Substitutions in a helical minibinder directed at a DUF4258 domain-containing protein

The site on this DUF4258 domain-containing protein posed a problem of mixed chemistry. Its strands presented leucine, valine and aromatic side chains, while the bordering loops carried hydroxyl groups, exposed backbone and a cluster of basic residues. A binder had to cover the apolar surface while compensating the neighbouring polar groups for any water it displaced.

Target sequence: MLNQEERIKETLTQPRIIKRSNYIETVLLYYRLYGQTPVTRKYLLVVQITNSIGYVKTAFYTDRIKKGETIWEK

Starting minibinder, 76 residues: SNPDDDDDEEEIIILIALVESIRSQVEEARNNPRARRSLRSLLRQIIEKLREIIERTGNEAARTALRAAERILRQL

All structures and binding outcomes described here were computed predictions, and none was measured experimentally. In the starting model, helix 1 of the binder lay across the target's strands and reached the basic loop containing R64, K66 and K67. Helix 2 mainly covered the target's loop residues Y23 and I24. Each mutant was made from, and compared with, the best design at that point, called the template.

(1) P3D, at the start of helix 1, was predicted to be neutral. The proline had only grazed target K67, and the aspartate formed no lasting contact with the target. An extra negative charge near the basic loop thus brought no evident advantage, and the starting design remained the template.

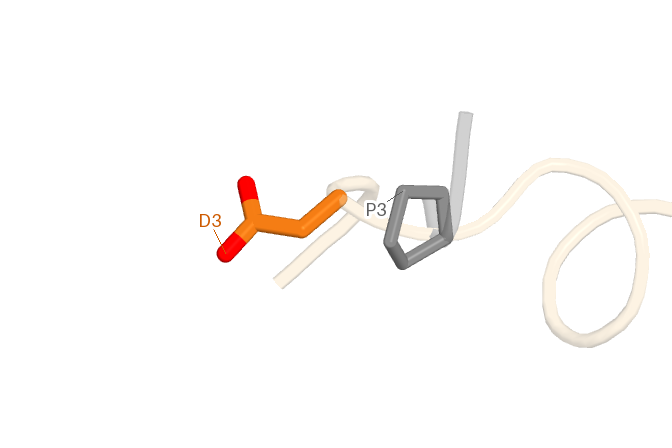
P3D, with the old binder overlaid on the new pose, the old side chain in gray and the new one in orange; target residues are blue in close-ups, but none was near enough to be drawn here. Dashes in these pictures mark polar contacts in a single prediction; the text counts only contacts that most of the models share.

(2) The mutant combining E11H in helix 1 with S38Y in helix 2 was expected to be a far weaker binder. Binder E11 had formed a salt bridge with target K66 and hydrogen bonds with target S21 and the backbone of N22, while resting against target Y23. Binder S38 had made only glancing contact with target S52 and I53. The mutant could not be placed reliably on the target, so its contacts were unknown. Loss of the glutamate's polar network was a plausible cause, although the bulky tyrosine may also have interfered. Neither substitution was kept.

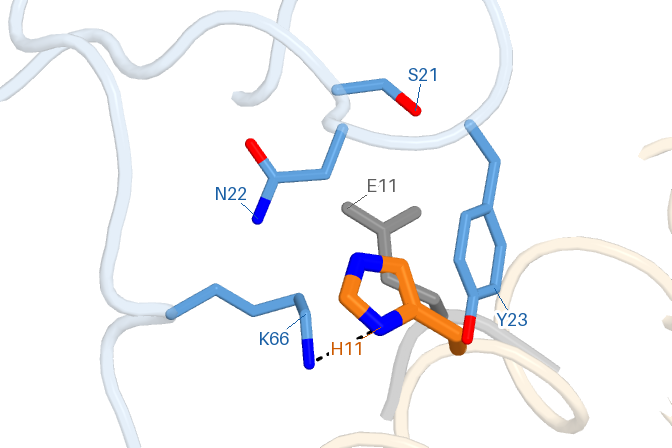
E11H with target S21, N22, Y23 and K66.

(3) L18W, in helix 1, was predicted to be strongly deleterious and was discarded. The leucine had lain against V27 and V47 on the target's strands, whereas the tryptophan mutant had no well-defined bound arrangement. Since both side chains are hydrophobic, the likely difficulty was size: a rigid indole may not have fitted between helix and sheet.

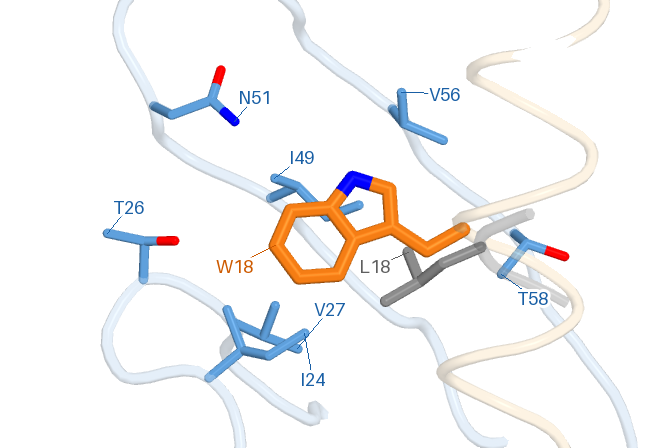
L18W with target I24, T26, V27, I49, N51, V56 and T58.

(4) Lengthening an acidic side chain early in helix 1, D6E, was predicted to be neutral. Aspartate and glutamate alike only brushed target R64, and the added reach produced no salt bridge. The template was unchanged.

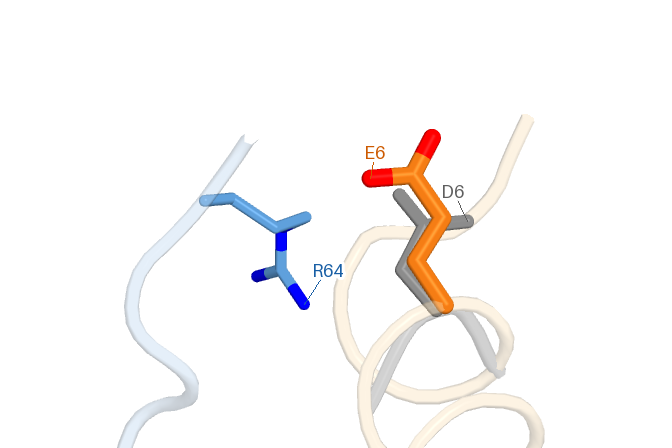
D6E with target R64.

(5) Together, L15V in helix 1 and I46E in helix 2 were expected to give a much weaker binder. Binder L15 had covered target Y23 and I24, of which the valine retained only I24. Binder I46 had also rested on target I24, but the glutamate merely skimmed that residue and target I49. Elsewhere, binder I13 and I14 lost contact with target F60, and binder D7 lost its hydrogen bond to the target K67 backbone. New packing of binder D8 on target Y23 and binder L18 on target I49 did not compensate. A carboxylate is costly to desolvate beside apolar residues and may have unsettled the interface, but the substitutions were not separated. Both were dropped.

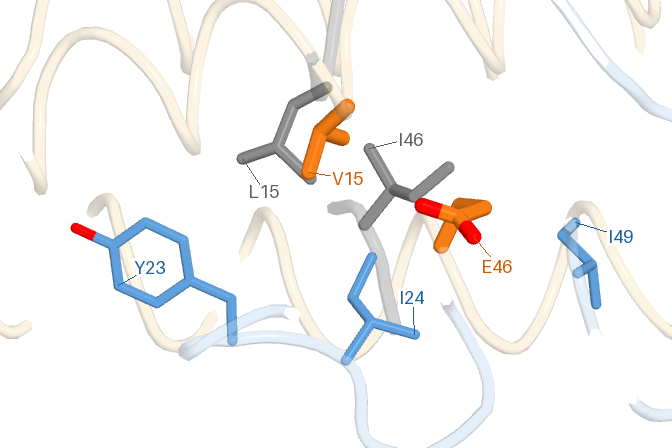
L15V and I46E with target Y23, I24 and I49.

(6) D6A, in helix 1, was predicted to be beneficial. The alanine settled against target R64, which the aspartate had scarcely reached, although binder D8 lost its hydrogen bond to target Y23. An arginine offers a hydrocarbon stem as well as a charge, and this position appeared better suited to packing against it than to presenting an acid. Alanine's preference for helices may also have helped. This mutant became the template.

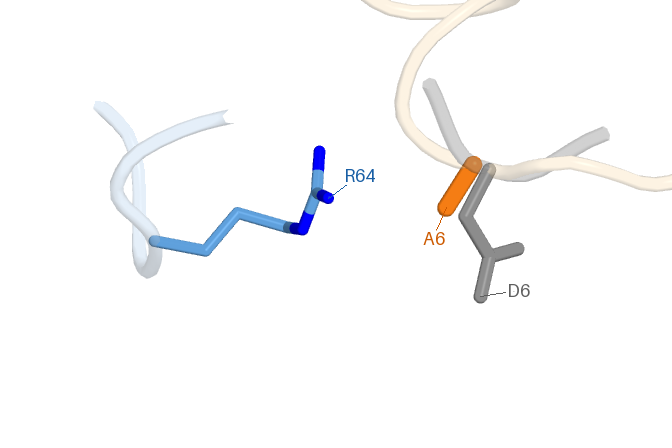
D6A with target R64.

(7) The helix 1 pair L15V and L18T was predicted to be neutral. The valine kept contact with target Y23 but not I24, and the threonine lay against target I49, whereas the leucine had met target V47. Binder D8 regained its hydrogen bond to target Y23 and binder K49 reached target I24, while binder A17 and I22 parted from target T58 and V56, respectively. These gains and losses apparently balanced, and the pair was not kept. Tolerance of L15V here pointed to I46E as the larger problem in mutant 5, though the backgrounds differed.

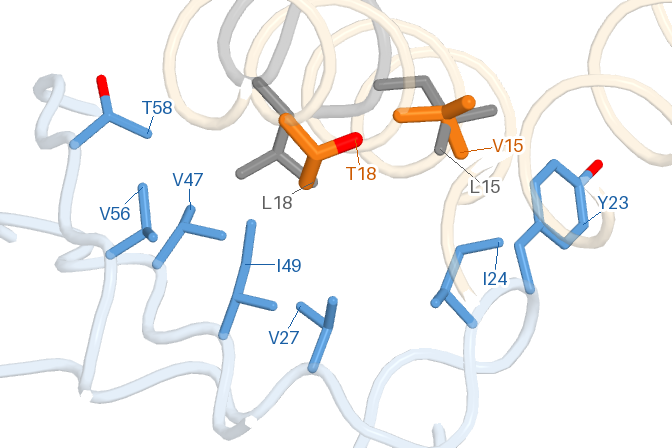
L18T and L15V with target Y23, I24, V27, V47, I49, V56 and T58.

(8) With L39H in helix 2, the binder was expected to be neither stronger nor weaker. Histidine took over the leucine's contact with target V56. Binder Q45 gained contact with target I24, and binder R34 lost contact with target I53. This loop evidently accommodated a more polar neighbour, but the template retained leucine.

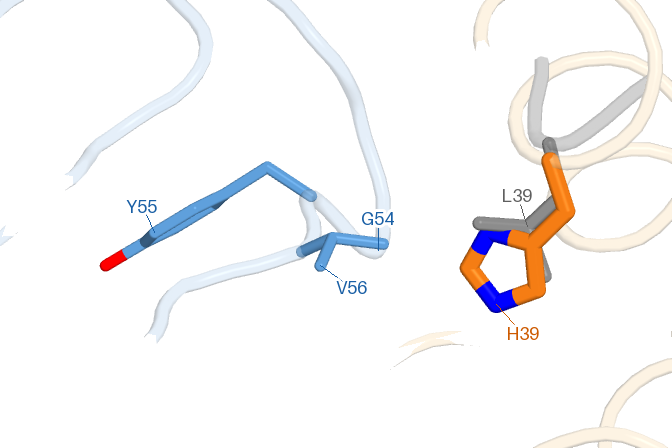
L39H with target G54, Y55 and V56.

(9) Exchanging an acid for its amide in helix 1, E10Q, was predicted to be beneficial. In the template, the glutamate had formed a hydrogen bond with target Y31. Glutamine preserved it, added hydrogen bonds to target T62 and the R64 backbone, and lay against target L45. An amide can both donate and accept hydrogen bonds and is easier to bury than a carboxylate, which probably suited this junction of strands and loop. E10Q joined D6A in the template.

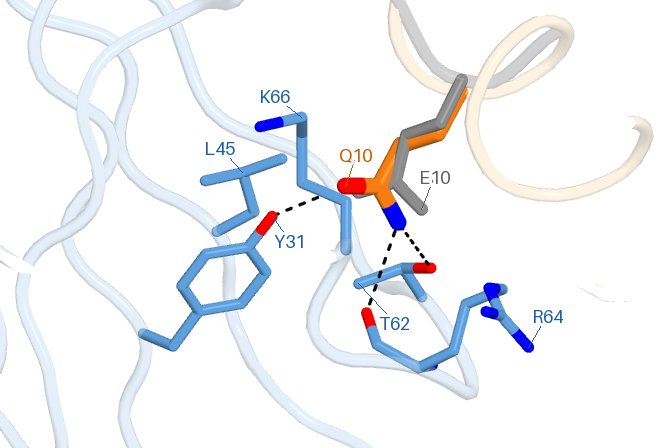
E10Q with target Y31, L45, T62, R64 and K66.

(10) The E11L mutant, altered in helix 1, was expected to be a far weaker binder and was rejected. The glutamate had been nestled among target S21, N22, Y23 and K66, and with leucine in its place no dependable complex was obtained. Leucine could supply neither the salt bridge to target K66 nor the hydrogen bonds to target S21 and the N22 backbone. This single substitution isolated the importance of binder E11 and supported the interpretation of mutant 2.

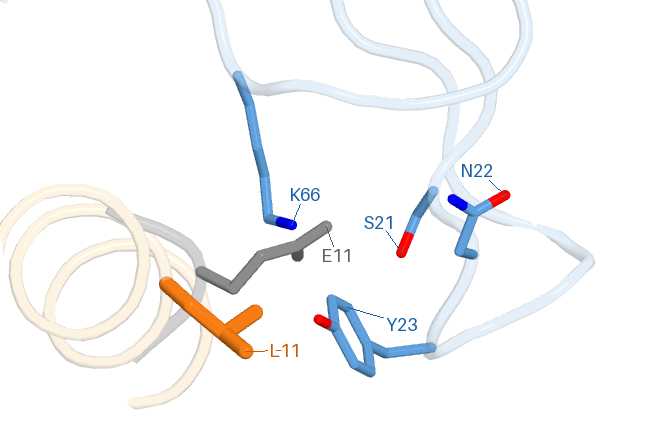
E11L with target S21, N22, Y23 and K66.

(11) A neutral effect was predicted for Q45D in helix 2. The glutamine had rested on target I24, which the shorter aspartate hardly reached. Meanwhile, binder D8 and R56 gained hydrogen bonds to target Y23, and binder A35 met target Y55. These adjustments may have offset the lost packing, and the template stayed as it was.

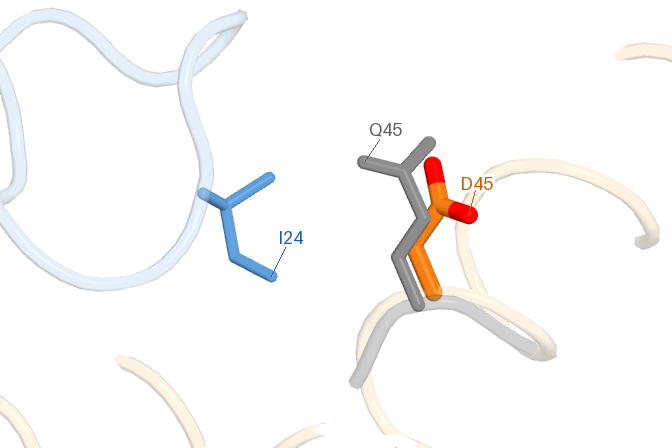
Q45D with target I24.

(12) Q10E combined with S21H, both in helix 1 of the binder, was predicted to be strongly deleterious. The restored glutamate kept the hydrogen bond to target Y31 and the contact with target L45, but lost the bonds to target T62 and the R64 backbone. Binder S21 had formed a hydrogen bond with the backbone of target K57, whereas histidine leaned on target V56 instead. Binder L18 also came away from target V47. Undoing the gain of mutant 9 presumably explained part of the decline, and the larger histidine may have added to it by holding the helix off the strands. Neither substitution was retained.

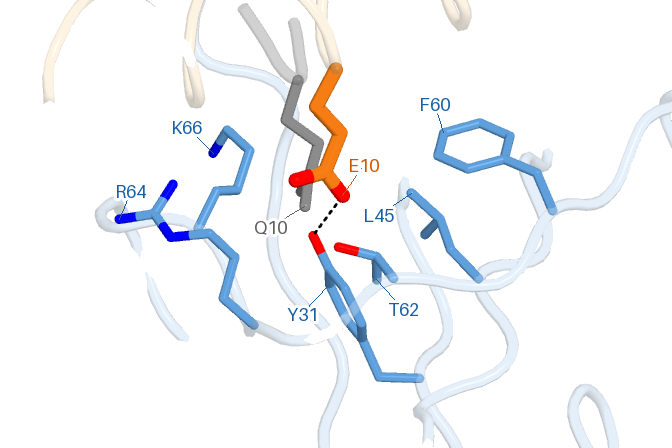
Q10E with target Y31, L45, F60, T62, R64 and K66.

(13) A6R, in helix 1, was predicted to be neutral. Like alanine, the arginine packed against target R64, although it brought like charges close together. Across the variants at this position, those that packed on target R64 fared better than the acids that did not, suggesting that contact mattered more here than complementary charge. Alanine stayed in the template.

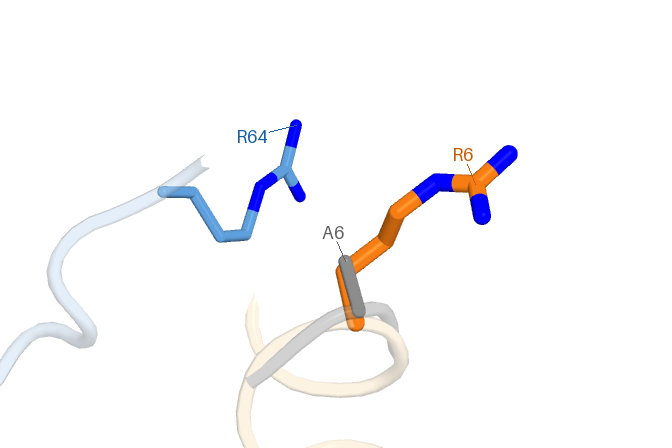
A6R with target R64.

(14) The mutant carrying P3D and Q10E in helix 1 was expected to be a weaker binder. Where the proline had only brushed target R64 and K67, the aspartate lay against K67 and formed a salt bridge with it. The glutamate maintained hydrogen bonds to target Y31 and T62 but lost the packing on target L45 and the bond to the target R64 backbone. The result agreed with the preference for glutamine isolated in mutant 9, and the new salt bridge was apparently insufficient compensation. The pair was discarded.

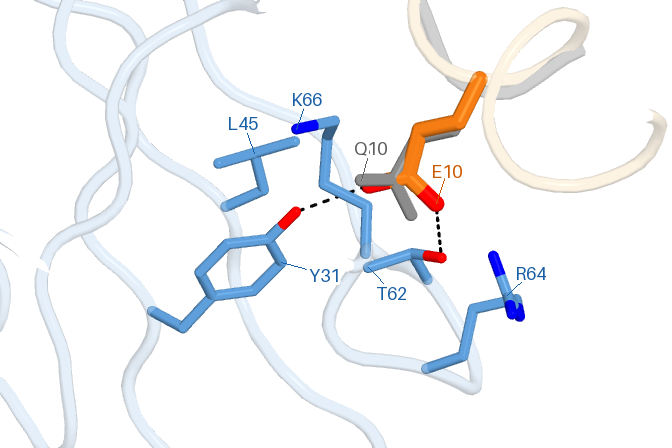
Q10E with target Y31, L45, T62, R64 and K66.

(15) P3D paired with I14V, also in helix 1, was predicted to be beneficial. In place of the proline's marginal contacts with target R64 and K67, the aspartate formed a hydrogen bond through its backbone to target R64. The valine kept the isoleucine's contacts with target L29, V47 and F60 but gave up L45, and binder D8 and R56 gained hydrogen bonds to target Y23. A slightly smaller apolar side chain may have let the helix seat more comfortably. However, I14V was never tested alone, and P3D had been neutral alone only on the starting design, so the gain could not be assigned to either. Both entered the template.

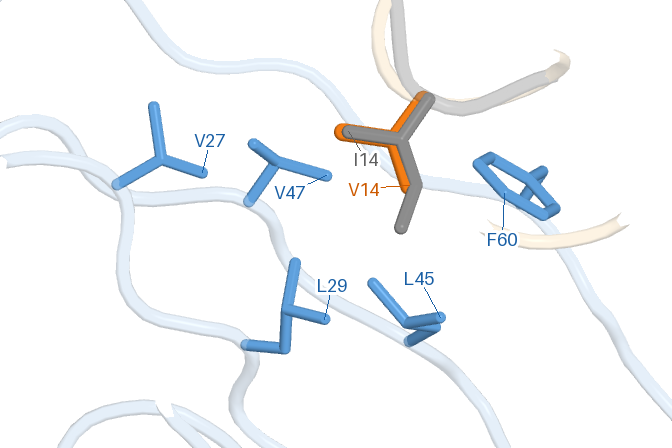
I14V with target V27, L29, L45, V47 and F60.

(16) On this template, L39H in helix 2 was predicted to be neutral. The leucine now made only slight contact with target Y55 and V56, and histidine sat more closely against V56. The closer contact brought no computed advantage, for reasons the contacts did not reveal, and leucine was retained.

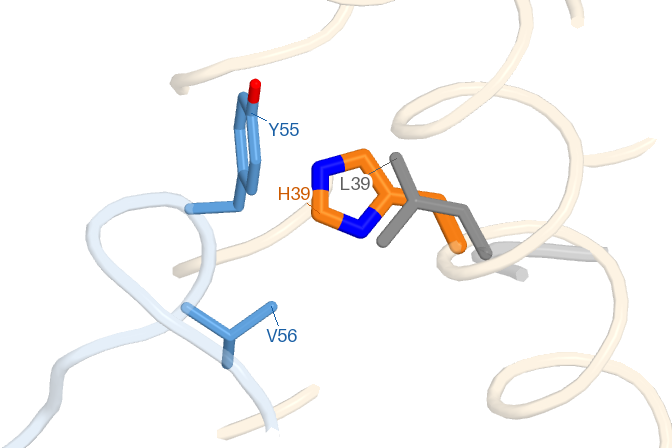
L39H with target Y55 and V56.

The best design overall was mutant 15, which carried P3D, D6A, E10Q and I14V. It was expected to be a far stronger binder than the starting design, and its interface was modelled with confidence.

Final sequence: SNDDDADDEQEIIVLIALVESIRSQVEEARNNPRARRSLRSLLRQIIEKLREIIERTGNEAARTALRAAERILRQL

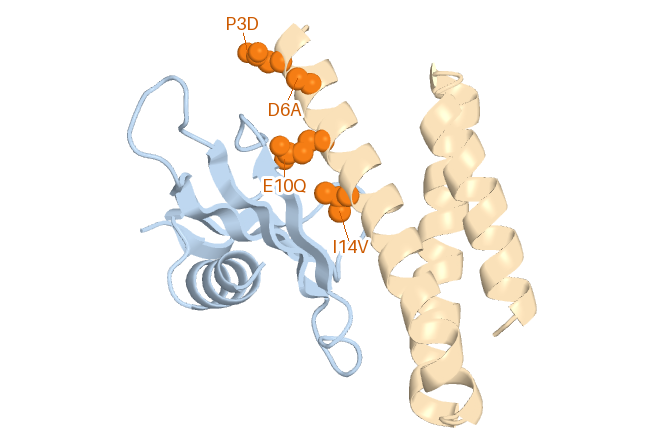
The whole final complex, with the target in pale blue, the binder in pale orange and the side chains that differ from the start as orange spheres.

Taken together, the predictions favored a binder whose first helix joined a specific polar anchor to a compact apolar face. The anchor consisted of glutamate at position 11, engaging target S21, N22 and K66, and glutamine at position 10, engaging target Y31, T62 and the R64 backbone. Binder D4 and D7 formed salt bridges with the basic loop, though neither was varied. Position 6 was best served by a residue that packed on target R64, either alanine or arginine.

Over the strands, the favored design used modest side chains: valine at position 14, in company with aspartate at position 3, against target L29, V47 and F60; leucine at position 18 against target V47; and serine at position 21 beside the target K57 backbone. Binder L15, L42 and I46 gave target I24 an apolar cover, while positions 39 and 45 tolerated the polar replacements tried. The predictions argued against replacing binder E11, returning an acid to position 10 or placing a large aromatic residue at position 18. On the less certain evidence of double mutants, they also disfavored histidine at position 21 and a carboxylate at position 46.